# Mutating a nanobody against a PemK/MazF family toxin

The surface covered by this nanobody was a patch of strands and neighbouring loops on a bacterial type II toxin of the PemK/MazF family. It mixed aliphatic and aromatic side chains with charged residues and exposed backbone. The structures and binding effects described here were predicted by computation, not measured in a laboratory.

Target sequence: MTNFNFGDVVLLPFPFTNQTNTKQRPAVIISSQIYNITRPDVVVMAITSKQKQDADPLTLKLKNWEIAGLLKQSCIKPVMATIEKNIIVKKLGHLPPEDLQPLEHLIQKVLGNAN

Starting nanobody, numbered sequentially rather than by an antibody scheme: QVQLVESGGGSVQAGGSLRLSCAASGKLSGFLSVGWFRQAPGKEREGVAALSLLFDDTYYADSVKGRFTVSLDNAKNTVYLQMNSLKPEDTALYYCAAATQLFSSSGSSSGDVYWGQGTQVTVSA

Modelled complex:
Amino acid sequence: MTNFNFGDVVLLPFPFTNQTNTKQRPAVIISSQIYNITRPDVVVMAITSKQKQDADPLTLKLKNWEIAGLLKQSCIKPVMATIEKNIIVKKLGHLPPEDLQPLEHLIQKVLGNAN
Amino acid sequence: QVQLVESGGGSVQAGGSLRLSCAASGKLSGFLSVGWFRQAPGKEREGVAALSLLFDDTYYADSVKGRFTVSLDNAKNTVYLQMNSLKPEDTALYYCAAATQLFSSSGSSSGDVYWGQGTQVTVSA
């Protein structure tokens, strides 16, 4: 049984959860260990290779995307979703610390009552 | 709770164009997937075009690729399907759907799914 952890990079089916030979899209798990262990779902943020023309304070450009298993220069977007574990196609890798710390900061910018 | 209302269906000769609209009664900002499905008599419902708000990407069935375009106007809470170069095989009841999670190809989801009542498109030879 595959365990999912904060910072794991996974592939999700696109556009449909049940189609053979569907395209796949990357996302990063942002839910905590206790969430991931106790629930049938995880919380993710979307990953995109599309470049933004403007600086966006809620988009994180990954420094070590290749180590995380991504094939292209990629960014994490401020779009979150709750995803059932059973639709996750596979785990590509895990973000290294250099990208994890900015991700934690991004999550605080997107959620809660900070500043 | 959101209600979806389709419009723009009708009859057209092959080679013609139609633009379907799907007006949402509420904000679509909480949804991850919006799309168009169709069902011809005696056939299973199939996804025609979809827009994933999670991935900011679009999908088209092979049978409509290059002819149909899906789009979303967030300010109007309206999803569009531009259908060009229509063929008799495109004749079907077209449904708009929105889901709080990802769709299956039949339109089911682990989250909430909202459907319109459908709008008929008929393409004559």

In the starting model, the binder's CDR2 lay against target Leu12, Phe14, Arg25 and Ala46, while CDR3 reached target Phe16 to Asn18, Thr82 and Glu84. Each step mutated the best binder so far, called the working design.

## Step 1: S104A

Introduced into the binder, S104A gave a predicted affinity that was essentially conserved. Ser104 in CDR3 had only grazed target Phe16, Thr17 and Asn18, and alanine brushed Pro13, Pro15 and Phe16 just as lightly. Gains and losses elsewhere appeared to cancel, and the mutation was not kept.

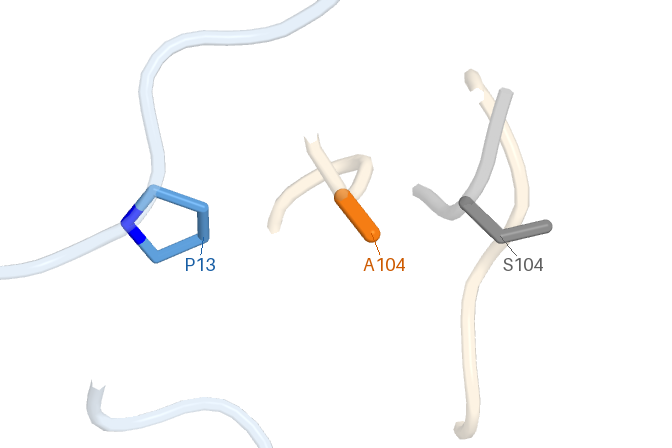
S104A near target Pro13, with the old binder laid onto the new pose, the old side chain gray, the new one orange and target residues blue. Dashes in these pictures mark polar contacts in a single prediction; a bond that most other predictions lack is treated as absent in the text.

## Step 2: S105Y

The S105Y variant showed about the same predicted binding. Ser105 in CDR3 had packed against target Phe16 and hydrogen-bonded to Asn18. In a shifted pose, tyrosine lay against target Pro13 and Phe14 and made a backbone hydrogen bond with Phe16. This apparently even trade was not adopted.

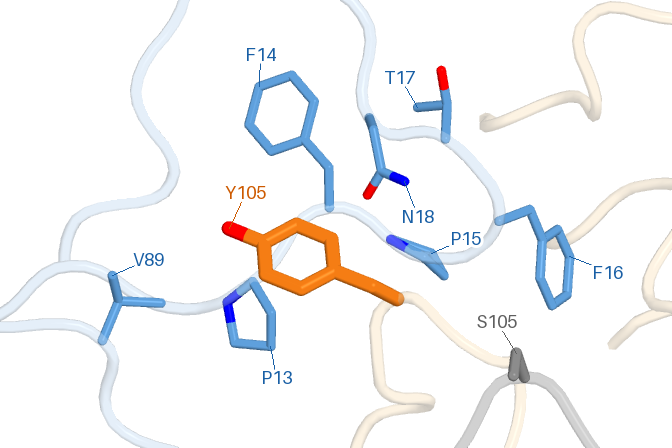
S105Y beside target Pro13 to Asn18, with the old binder laid onto the new pose.

## Step 3: T58L + S104Y

Judged against the working design, T58L + S104Y conferred diminished predicted binding. Binder Thr58 in CDR2 and Ser104 had only skimmed the target loop around Phe14 and Phe16. Larger side chains may have crowded it, but no reliable pose emerged to show this, and the pair was dropped.

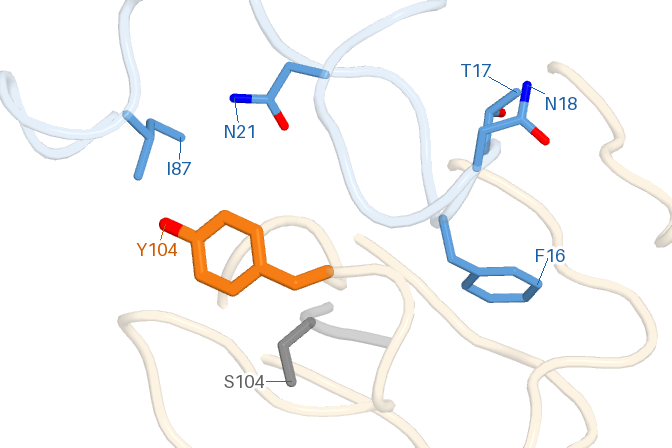
S104Y with target Phe16, Thr17 and Asn18.

## Step 4: F55Y + D57T + L102R

Together, F55Y + D57T + L102R lowered the predicted affinity and were discarded. Binder Phe55 had rested on target Leu12, Arg25 and Ala46, binder Asp57 had formed a salt bridge with target Arg25, and binder Leu102 had touched target Thr17. Threonine could not supply that charge pairing, a plausible cost, although the uncertain pose left the cause open.

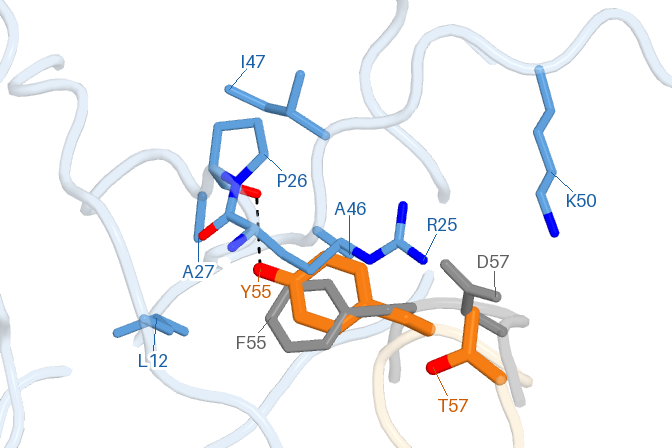
F55Y and D57T among target Leu12, Arg25, Ala46 and Lys50.

## Step 5: Q101E + S110N

The Q101E + S110N variant showed poorer predicted binding and was set aside. In CDR3, Gln101 had hydrogen-bonded to the backbone of target Thr82, and Ser110 had packed against target Glu84. Glutamate lacks the amide's hydrogen-bond donor and might have been repelled by Glu84, but there was no dependable pose to check.

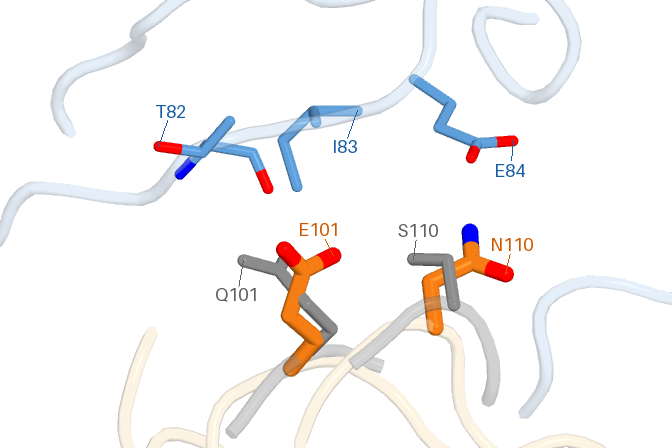
Q101E and S110N near target Thr82, Ile83 and Glu84.

## Step 6: F55E + D56T

Relative to the working design, F55E + D56T conferred greatly diminished predicted binding, with no convincing pose, and was rejected. Binder Asp56 had made a backbone hydrogen bond to target Lys50. The likelier problem was replacing the binder's Phe55 ring with a charge beside nonpolar target Leu12 and Ala46.

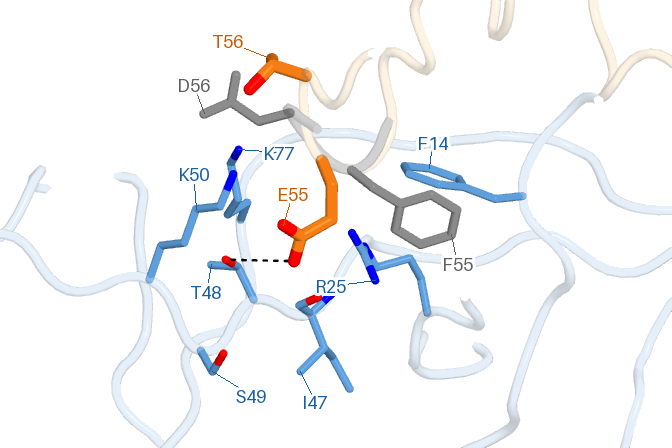
F55E and D56T with target Phe14, Arg25 and Lys50.

## Step 7: L54Y + S110Y

With L54Y + S110Y, the predicted affinity was compromised, so neither was kept. Leu54 in CDR2 had fitted against target Ala46 and Ala81, and binder Ser110 against target Glu84. Either tyrosine might have been too bulky, but the complex could not be modelled with confidence.

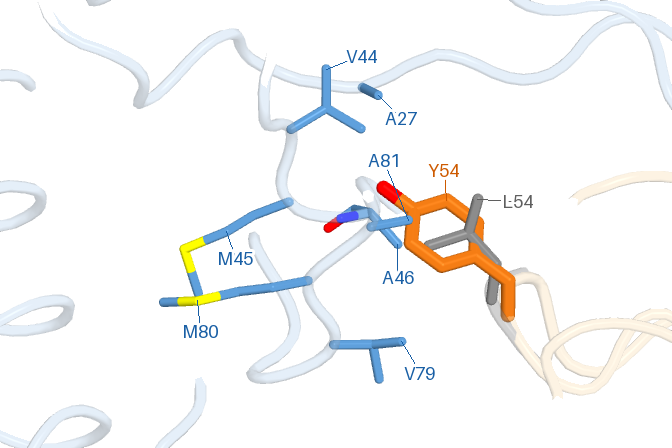
L54Y near target Ala46, Val79 and Ala81.

## Step 8: L54E + D56Q + D57Q

The L54E + D56Q + D57Q variant showed far poorer predicted binding and was abandoned. It put a charge where binder Leu54 had met the target alanines, and neutralized binder Asp56 and Asp57, which had contacted target Lys50 and Arg25. No pose was trustworthy, but losing both nonpolar packing and a salt bridge was a reasonable explanation.

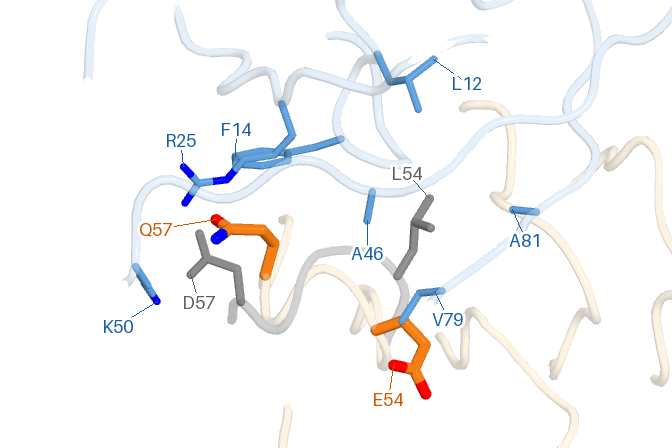
L54E and D57Q with target Arg25, Ala46, Lys50 and Ala81.

## Step 9: F55Y + Y59N + G111W

Against the working design, F55Y + Y59N + G111W conferred improved predicted binding, and all three were carried forward. Binder Tyr55 preserved the ring's packing and added hydrogen bonds to the backbone of target Arg25 and Pro26. Binder Asn59 contacted target Phe14 and Lys23, where tyrosine had covered Phe14 to Phe16. Trp111 in CDR3 reached target Glu84, whereas glycine had made no steady contact.

The credit could not be divided at this step. Still, the result suggested that the setback in step 4 had come from the mutations accompanying F55Y.

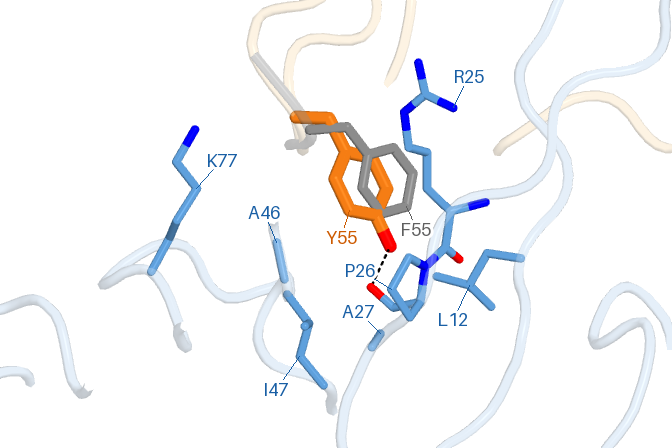
F55Y among target Leu12, Arg25, Pro26 and Ala46.

## Step 10: L53D

On its own, L53D reduced the predicted affinity and was not retained. Leu53 in CDR2 had no steady target contact and the variant had no reliable pose, so contacts did not explain the loss. Leucine may have supported the shape of the binder's loop.

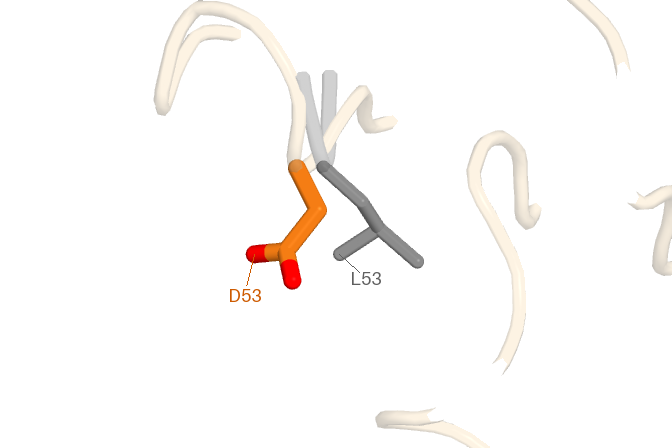
L53D, with no target residue close enough to be drawn.

## Step 11: S104A

The S104A variant, made in the new background, showed better predicted binding and became the working design. Serine had grazed target Pro13, and alanine only lightly touched Pro13 to Pro15. However, neighbouring binder Ser105 gained backbone hydrogen bonds with target Phe16 and Thr17, suggesting that CDR3 had settled more favorably. The contrast with step 1 showed that a mutation's effect could depend on its background.

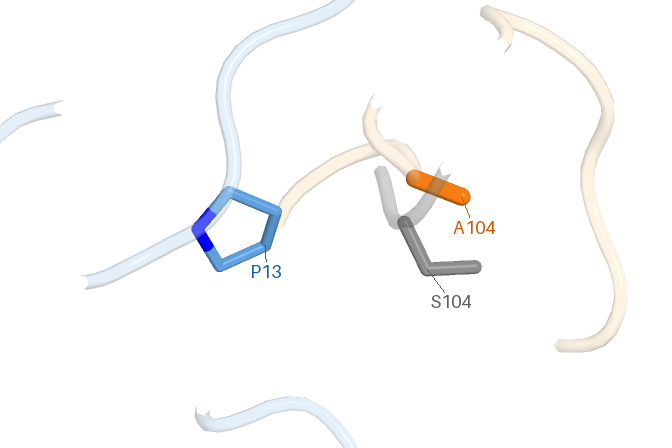
S104A beside target Pro13.

## Step 12: L102P + W111N

Compared with the working design, L102P + W111N conferred improved predicted binding, and both were kept. Binder Leu102 had by then moved against target Leu12, Pro13, Ile83 and Ile87. Proline retained all but Leu12 and may have stiffened CDR3. Binder Trp111 had already lost its steady contact, and asparagine made none. Neither mutation was tested alone.

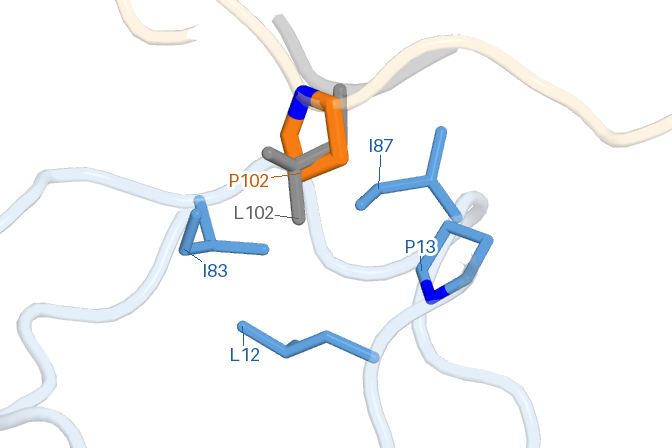
L102P with target Leu12, Pro13, Ile83 and Ile87.

## Step 13: S52R + F103L

Introducing S52R + F103L severely compromised the predicted affinity, and the pair was rejected. Ser52 in CDR2 had barely reached target Phe14. Arginine packed there and hydrogen-bonded to the target backbone, but brought its positive charge close to target Arg25. Binder Asp57 also lost a salt bridge with target Lys23, and binder Leu103 only grazed target Pro15, which phenylalanine had packed against. Repulsion and lost contacts probably outweighed the new bonds.

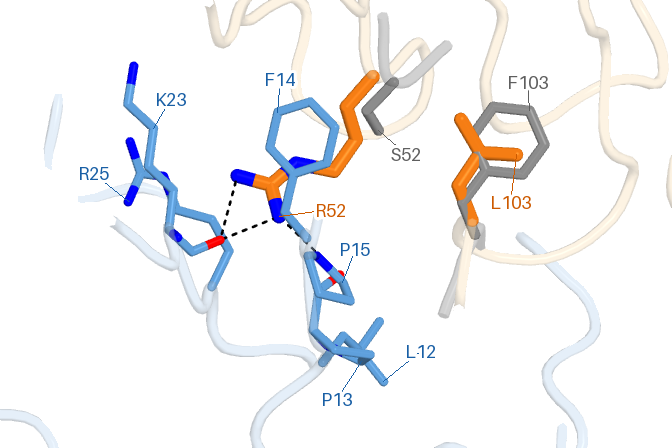
S52R and F103L near target Phe14, Pro15, Lys23 and Arg25.

## Step 14: L54R + T58W

The L54R + T58W variant showed much poorer predicted binding and was dropped. Binder Leu54 had sat on target Ala46, Val79 and Ala81, an unpromising place for a charge, while binder Thr58 had skimmed target Phe14 and Lys23. Without a credible pose, either mutation could have been responsible.

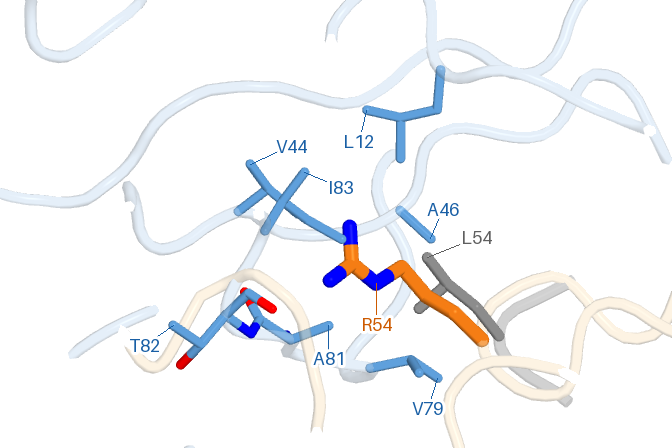
L54R near target Ala46, Val79 and Ala81, with the variant laid onto the earlier design's pose.

## Step 15: P102F

Judged against the working design, P102F conferred sharply diminished predicted binding, so proline stayed. Phenylalanine kept target Pro13 and Ile87 but exchanged Ile83 for Leu12. Binder Gln101 also lost Ile83, and contacts around target Phe16 were rearranged. The site seemed to accommodate leucine or proline more readily than a large aromatic ring.

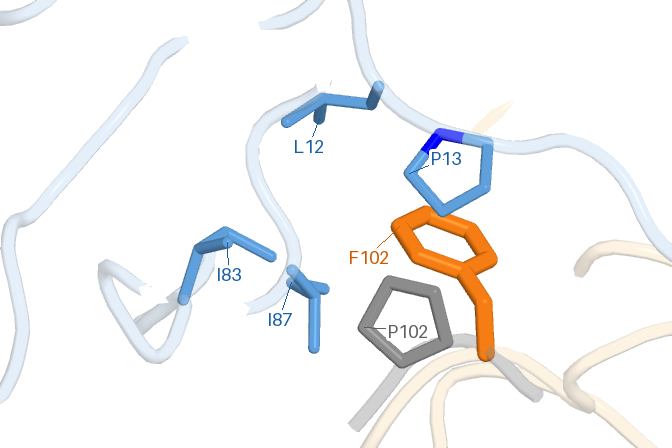
P102F among target Leu12, Pro13, Ile83 and Ile87.

## Step 16: Y55F

The reversion Y55F gave a lower predicted affinity, and tyrosine was retained. Phenylalanine still packed against target Leu12, Arg25 and Ala46, but the hydrogen bonds to the backbone of Arg25 and Pro26 disappeared. Because only a hydroxyl had been removed, this was the clearest evidence that those bonds helped.

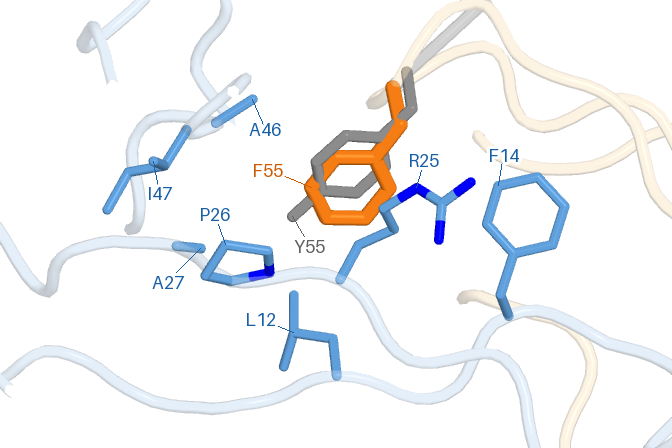
Y55F with target Leu12, Arg25, Pro26 and Ala46.

## Step 17: L32F + A50G + S52N

The L32F + A50G + S52N variant showed far poorer predicted binding and was discarded. Position 32 in CDR1 left target Ala81 for Leu12 and Ile83. Binder Gly50 gave up alanine's packing on target Pro15, while binder Asn52 packed against target Phe14. Binder Tyr55 and Asn59 lost hydrogen bonds to the target backbone at Arg25 and Pro15, respectively, suggesting that CDR2 had been unsettled.

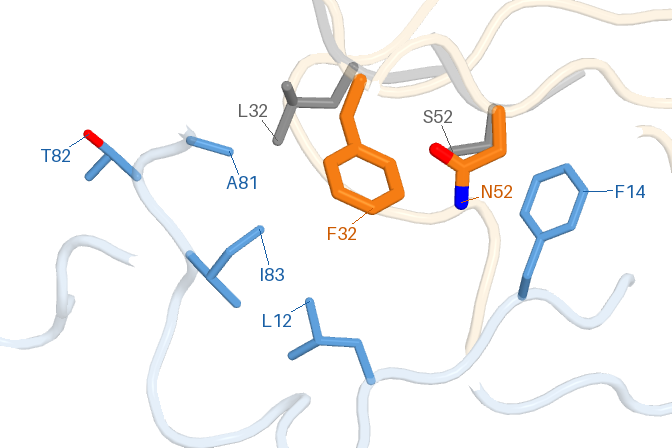
L32F and S52N near target Leu12, Phe14, Ala81 and Ile83.

## Step 18: S52N + N59Y + A99S

Relative to the working design, S52N + N59Y + A99S conferred diminished predicted binding and was not adopted. Binder Asn52 and Ser99 made no steady target contact. Binder Tyr59 covered target Phe14 to Phe16 but lacked asparagine's hydrogen bond to the Pro15 backbone, and binder Asp57 traded target Lys23 for Lys50. Either loss may have contributed.

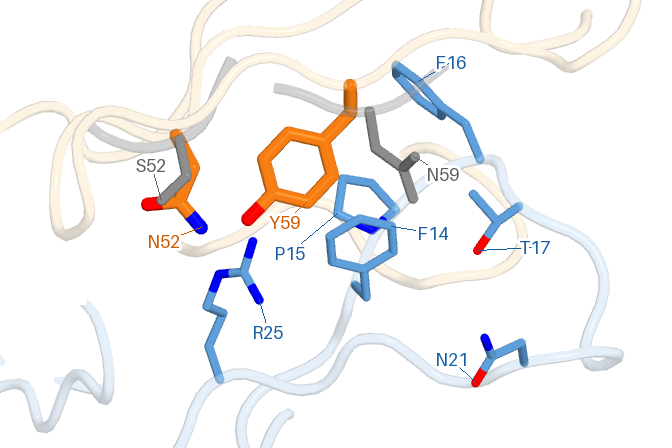
N59Y and S52N beside target Phe14, Pro15 and Phe16.

## The final design: F55Y + Y59N + L102P + S104A + G111N

The best design was the one reached in step 12. It was predicted to bind far better than the starting nanobody, although its interface was modelled with only moderate confidence.

Final sequence: QVQLVESGGGSVQAGGSLRLSCAASGKLSGFLSVGWFRQAPGKEREGVAALSLLYDDTNYADSVKGRFTVSLDNAKNTVYLQMNSLKPEDTALYYCAAATQPFASSGSSSNDVYWGQGTQVTVSA

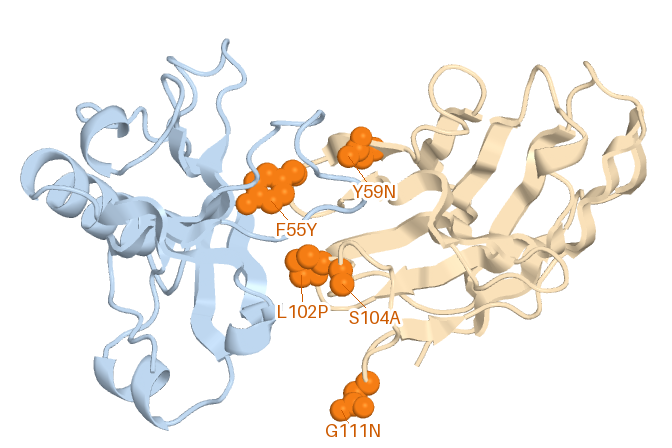
The whole final complex, with the target pale blue, the binder pale orange and side chains that differ from the start as orange spheres.

## What the target wanted from a binder

In CDR2, the predictions favored tyrosine at position 55, with its ring against target Leu12, Arg25 and Ala46 and its hydroxyl bonded to the target backbone. Mutations made in combination also pointed to an aliphatic residue at binder position 54 over target Ala46, Val79 and Ala81, aspartate at 57 opposite target Lys23 and Arg25, and asparagine at 59 along target Phe14 to Phe16.

In CDR3, the models preferred a compact nonpolar residue at 102 against target Pro13, Ile83 and Ile87, and alanine at 104 once the other mutations were present. Binder Gln101 supplied hydrogen bonds to the backbone of target Thr82 and Glu84, while binder Phe103 covered target Pro15.

The clearest things to avoid were phenylalanine at binder position 102 and aspartate at 53. With less certainty, the predictions also disfavored charges at 54 or 55, arginine at 52 beside target Arg25, and bulky residues at 58.